# Fitting a nanobody to a Peptidase M15C domain-containing protein

How can a binder cover small nonpolar side chains while accommodating the charges around them? This site on the Peptidase M15C domain-containing protein of *Mycolicibacterium fortuitum* poses that problem, with helical valines and alanines lying among arginines and aspartates.

Target sequence: MVGDVIGIFEDLYSVRFPVEKMRTVDHYPRAADELSMEDNNTSAFNCRPLPSGSWSLHAYGRAVDINPLVNPYISATGDLQPVTARAYLDRTRTDQGMIRDGDVVVRTFAARGWRWGGHWRDPIDYQHFERR

Starting nanobody: QVQLVESGGGLVQAGGSLRLSCAASGRTDSIVEMGWFRQAPGKERDIVAAILIPTGRAYYADSVKGRFTISRDNAKNTVYLQMNSLKPEDTAVYYCNANSVDDRTRRYVSSWGQGTQVTVSS

A model of the two together, with the target as the first chain:
Amino acid sequence: MVGDVIGIFEDLYSVRFPVEKMRTVDHYPRAADELSMEDNNTSAFNCRPLPSGSWSLHAYGRAVDINPLVNPYISATGDLQPVTARAYLDRTRTDQGMIRDGDVVVRTFAARGWRWGGHWRDPIDYQHFERR
Amino acid sequence: QVQLVESGGGLVQAGGSLRLSCAASGRTDSIVEMGWFRQAPGKERDIVAAILIPTGRAYYADSVKGRFTISRDNAKNTVYLQMNSLKPEDTAVYYCNANSVDDRTRRYVSSWGQGTQVTVSS
């Protein structure tokens, strides 16, 4: 799993996709996801439980979140994370590091068997890629 | 700017094979991905296969996985699509696509070929 994640980031580098920053979860007070997302922090490993009490795919190295400020999460009830990402709900913007349907970055992940959360409905997760 | 020229389309019986070629010219040093899309009458243009030019890593649509193979020859700036076990539903115009990086804007810019017809008879 670690080797798979390293390979993804090597491929993103080769196609020149801009990742703003990748700080460990320890950089943020009490490992707060909202602060990390507001800082546009890309994350791959995070040992936090889901609200259901089970471990997320991030804990197993099977999920990554890319540039989460410019690629926000929208819950099934319409809740935006991070809350400061309202401007980035407009997916026609051209800000660096935004992920859109049909982009090279989506195919870069798909070539390694990873799926994009931006294709989901309820929730929509524009930052999220996972391999099950 | 990038110009793309496809070749290799034609008429083939079901179960047969074809090999498409796409030669790139112009500013080829900025190309990071090349691939093939197809469009059947009345349908949208769909991805078929793509290859990352720097690494050679390939992506395939589920409908062609195991039957089609994309490959590259970086010295010739050319990609190939080997299409085996062809089915009537593979009938479409096949378009070569290249995605390049504009270093100033850091955006991907797509270039497209003119398309080549592939017809698979039953």

Every structure and every effect on binding described here comes from computation, with nothing measured at the bench.

At the start, the binder's CDR2 loop lies against the helices bearing target Asp11 and Ala111, while CDR3 reaches target Val104, Arg16 and Gln96. Each mutant is built from and compared with the reference, the best design so far.

## L52W

The model suggests that L52W leaves affinity far lower than before. Binder Leu52 rests against target Asp11 and Val15, and with tryptophan there the nanobody cannot be placed reliably. The indole may be too bulky for the space.

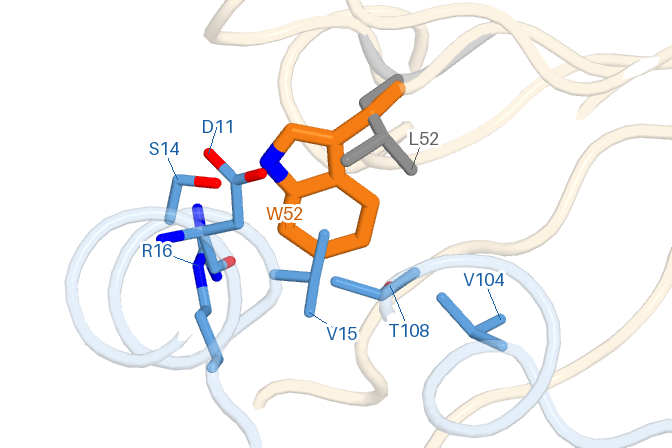
L52W overlaid on the reference pose near target Asp11, Val15 and Thr108, with the old side chain gray, the new one orange and target residues blue. Here and below, any dashes link polar atoms that lie close in one sampled model; the text follows the consensus of the predictions, so the two can differ.

## Y108W

At first look, Y108W seems binding-neutral in the model, so tyrosine stays. Like binder Tyr108, tryptophan hydrogen-bonds to the backbone of target Val15 and touches Val104. It also reaches target Phe17, Asp103 and Val105, a reminder that extra contact need not bring a gain.

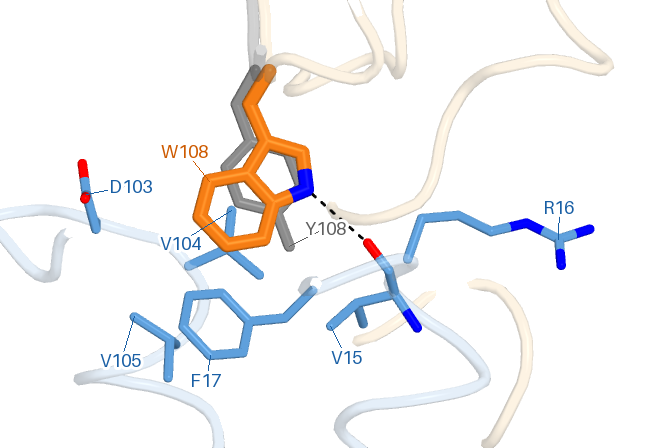
Y108W among target Val15, Phe17, Asp103, Val104 and Val105.

## V101L and R106G

V101L with R106G versus the reference: predicted binding favors the reference. Binder Leu101 meets target Arg16 as valine does, but Gly106 nearly loses the arginine's contact with target Gln96. That loss or a floppier CDR3 could matter, though neither mutation is tested alone.

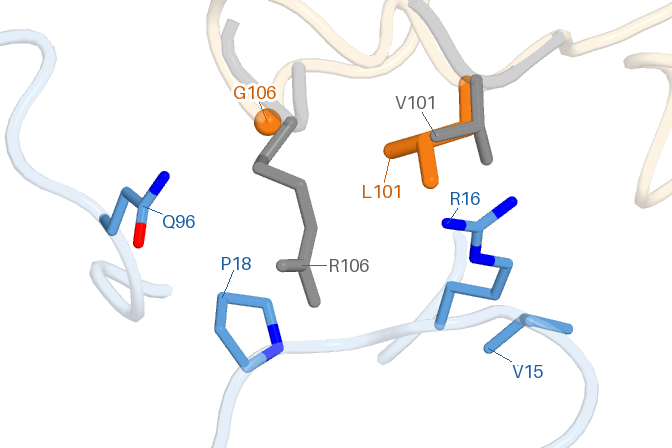
V101L and R106G beside target Arg16, Pro18 and Gln96.

## Y59R

For the Y59R mutant, predicted affinity declines sharply. Binder Tyr59 lies across target Arg107, Ala110 and Ala111, whereas the mutant yields no dependable complex. Replacing a flat ring with a positive charge beside a target arginine plausibly costs packing and adds repulsion.

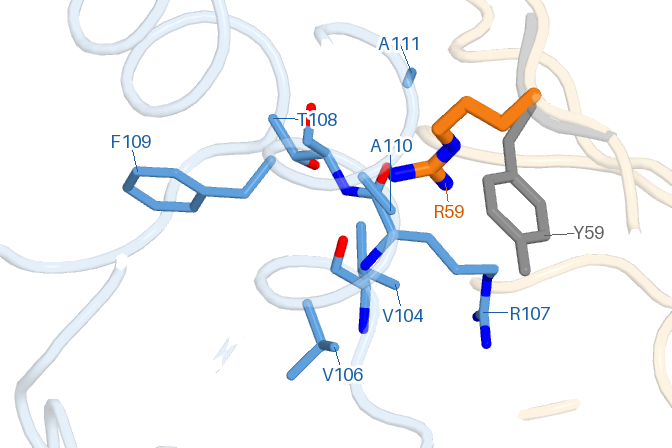
Y59R overlaid on the reference pose near target Arg107, Ala110 and Ala111.

## P54Q

The model suggests that P54Q raises affinity, and this mutant becomes the reference. Binder Gln54 touches target Ser14, just as proline does. The difference appears nearby: binder Thr55 gains a hydrogen bond to target Asp11, and both it and binder Arg57 now nestle against that aspartate. Removing proline's backbone constraint may let CDR2 settle closer.

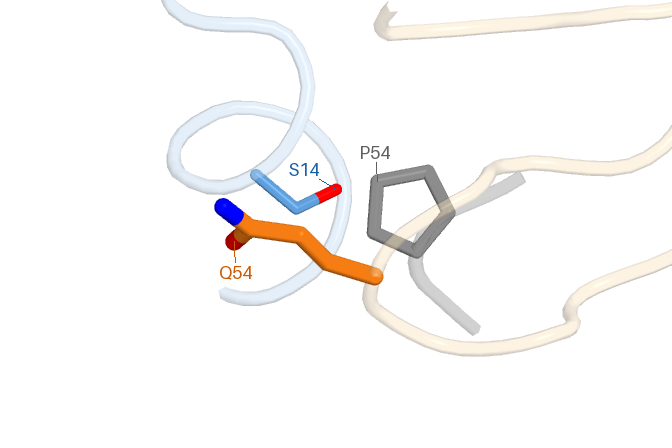
P54Q next to target Ser14.

## T55S

A quick computed check says T55S seems to hurt binding. Binder Ser55 only grazes target Asp11, without threonine's hydrogen bond, and binder Arg57 loses its packing there too. Both side chains have a hydroxyl, so threonine's methyl may be what holds it in position.

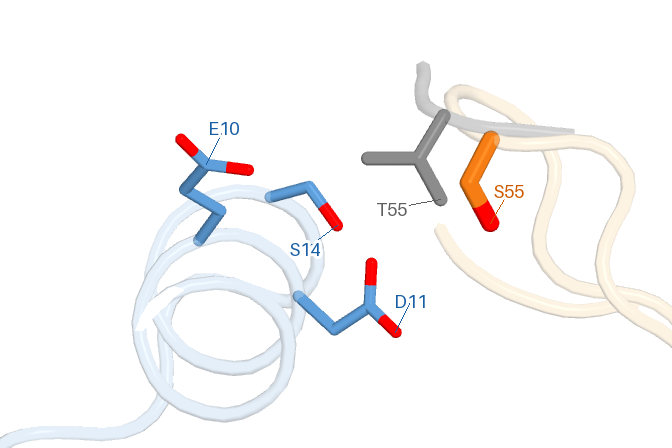
T55S near target Glu10, Asp11 and Ser14.

## Y108F

Y108F versus the reference: the predicted binding advantage goes to the mutant, which is carried forward. Binder Phe108 gives up the hydrogen bond to the target's Val15 backbone and sits against target Val15, Val104 and Val105. Binder Arg106 also picks up target Pro18. In such nonpolar surroundings, the bond may not have repaid the cost of stripping water from the hydroxyl.

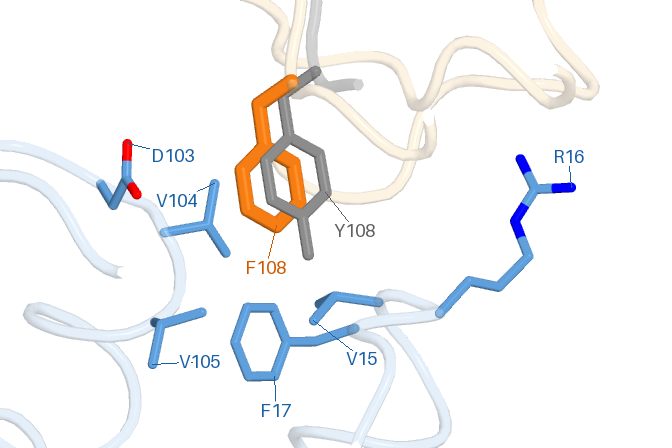
Y108F among target Val15, Phe17, Val104 and Val105.

## R57S and V101L

With R57S and V101L together, modelled affinity declines. Binder Arg57 forms a salt bridge with target Asp11 and touches Ala111 and the like-charged Arg112; serine offers only a hydrogen bond to Asp11. Binder Leu101 still meets target Arg16, but binder Asp103 loses its salt bridge to that arginine, and binder Arg106 leaves target Pro18. The lost charge pairs are a likely cause, though the mutations cannot be separated.

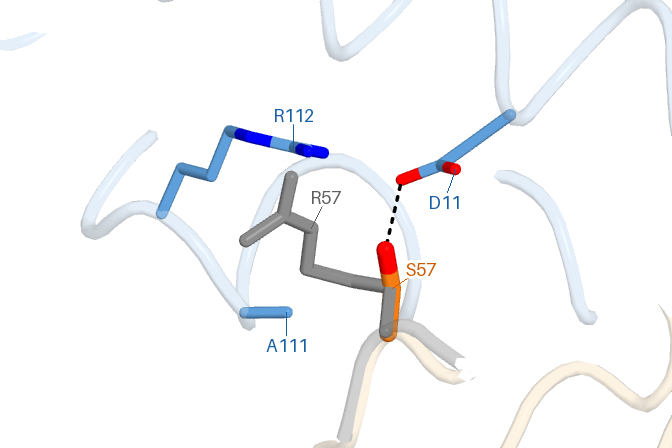
R57S beside target Asp11, Ala111 and Arg112.

## Q54A

The model suggests that Q54A leaves affinity about where it was, and glutamine is retained. Binder Ala54 hardly reaches target Ser14, so that contact appears dispensable. This supports the idea that P54Q helps by removing proline.

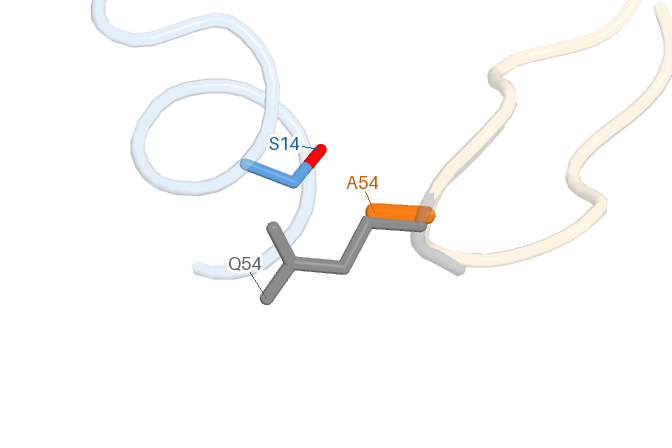
Q54A next to target Ser14.

## R106Y

On a quick pass, R106Y seems neutral for predicted binding and is not adopted. Binder Tyr106 covers target Pro18 and Gln96 as arginine does, suggesting that this position needs no positive charge.

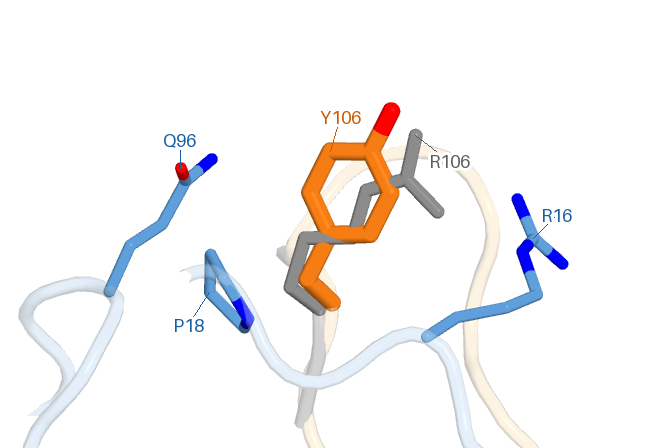
R106Y near target Arg16, Pro18 and Gln96.

## L52Y

L52Y versus the reference: a large advantage in predicted binding goes to the reference. Binder Leu52 fits against target Asp11 and Val15, but tyrosine gives no trustworthy arrangement to inspect. Together with L52W, this points to a space too tight for large aromatic side chains.

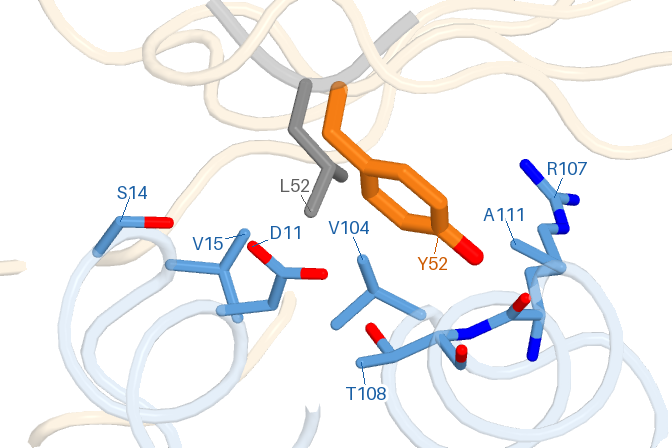
L52Y overlaid on the reference pose near target Asp11, Val15 and Thr108.

## Y59V

For the Y59V mutant, computed affinity falls. Binder Val59 still touches target Arg107, Ala110 and Ala111, and binder Glu33 and Leu52 gain packing against target Arg107 and Thr108, respectively. At target Asp11, however, binder Thr55 loses its hydrogen bond, and both it and binder Arg57 lose their packing. The smaller side chain may let CDR2 shift.

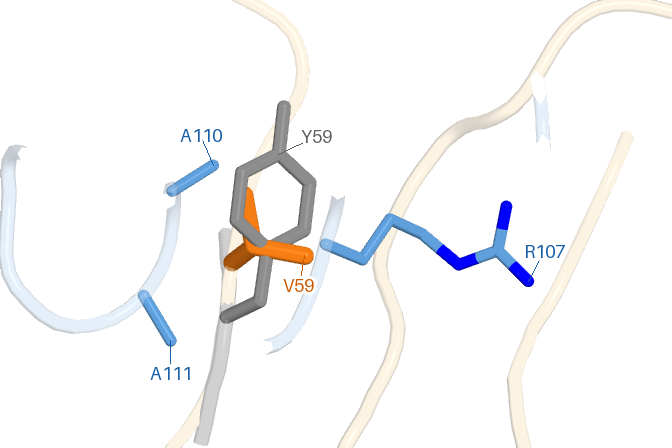
Y59V beside target Arg107, Ala110 and Ala111.

## Y59V and F108L

The model suggests that Y59V with F108L leaves affinity much lower. The binder loses one ring facing target Arg107, Ala110 and Ala111 and another facing the target's valines, and no reliable pose emerges. Y59V alone is milder, which implicates F108L in the extra loss.

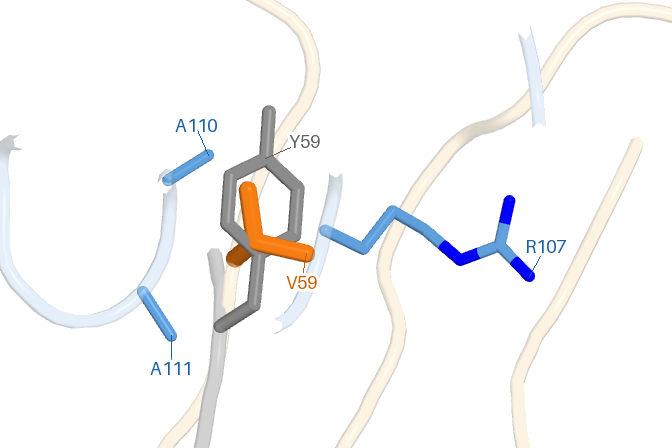
Y59V, from the double mutant, with target Arg107, Ala110 and Ala111.

## Y59H and D103K

At first look, Y59H with D103K seems to weaken predicted binding. Binder His59 keeps target Arg107 and Ala111 but misses Ala110. Binder Lys103 finds no stable partner, whereas aspartate pairs with target Arg16. The smaller ring, the charge reversal or both could be responsible.

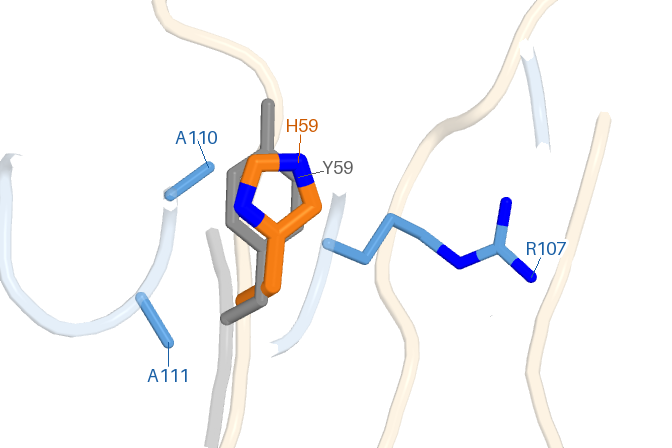
Y59H beside target Arg107, Ala110 and Ala111.

## F108L

F108L alone versus the reference: predicted binding strongly favors the reference. Binder Phe108 spans target Val15, Val104 and Val105, while the leucine mutant cannot be positioned with confidence. Since tyrosine and tryptophan are tolerated, the patch seems to need a broad ring as well as nonpolar character.

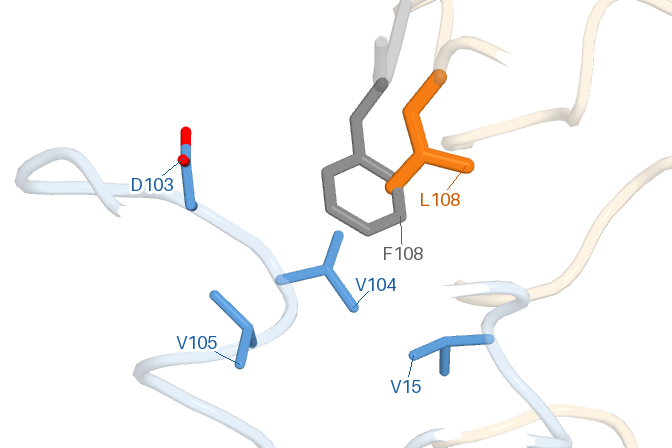
F108L near target Val15, Asp103, Val104 and Val105.

## V101Q

For the V101Q mutant, expected affinity drops. Binder Gln101 keeps valine's contact with target Arg16 and adds a hydrogen bond to its backbone. The contacts do not explain the decline.

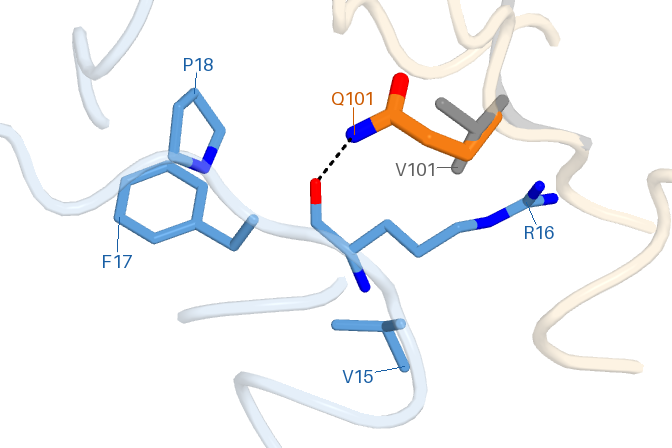
V101Q alongside target Val15, Arg16, Phe17 and Pro18.

## R106L and R107L

The model suggests that R106L with R107L leaves affinity higher than before, and both enter the reference. Binder Leu106 keeps contact with target Pro18 and Gln96, and binder Leu107 with target Thr94. Replacing binder Arg107 also removes a positive charge close to target Arg100. Relief of that repulsion is a plausible reason, but the gain belongs to the pair.

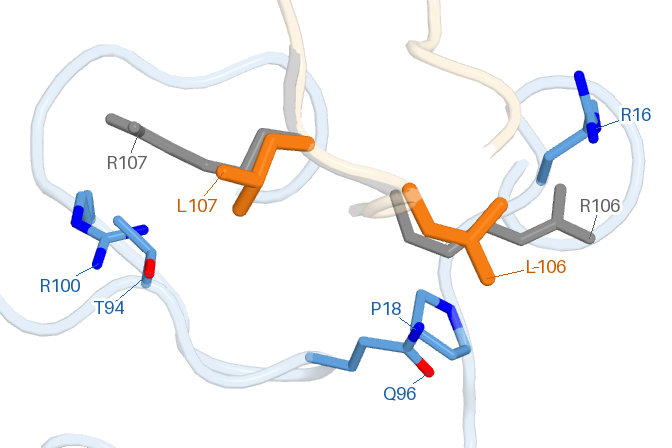
R106L and R107L near target Pro18, Thr94, Gln96 and Arg100.

## The design with P54Q, R106L, R107L and Y108F

The best design overall carries these four mutations. It has a confidently modelled interface and is predicted to bind far better than the starting nanobody.

Final sequence: QVQLVESGGGLVQAGGSLRLSCAASGRTDSIVEMGWFRQAPGKERDIVAAILIQTGRAYYADSVKGRFTISRDNAKNTVYLQMNSLKPEDTAVYYCNANSVDDRTLLFVSSWGQGTQVTVSS

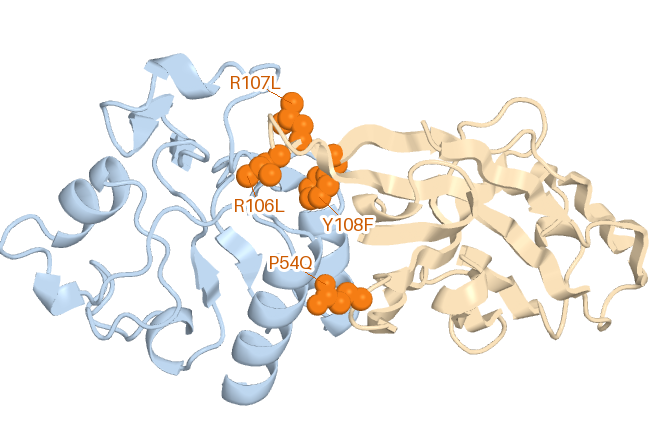
The final complex, with the target pale blue, the binder pale orange and the side chains changed by P54Q, R106L, R107L and Y108F as orange spheres.

## What this target wants from a binder

The predictions favor an interface carried by binder positions 52, 59 and 108. They prefer leucine at 52 against target Asp11 and Val15, tyrosine at 59 across target Arg107, Ala110 and Ala111, and an aromatic ring at 108, ideally phenylalanine, on the target's valines.

Around this core, they favor binder Thr55 and a residue such as glutamine or alanine in place of proline at 54. The best design also keeps binder Val101 and the salt bridges from binder Arg57 to target Asp11 and binder Asp103 to target Arg16, although both bridges are probed only in double mutants. At binder positions 106 and 107, a pair of leucines is preferred to a pair of arginines.

In the binder, the predictions argue most strongly against large rings at 52, arginine at 59 and leucine at 108, and less strongly against serine at 55, valine at 59 and glutamine at 101. An added hydrogen bond or a wider contact does not by itself raise predicted affinity.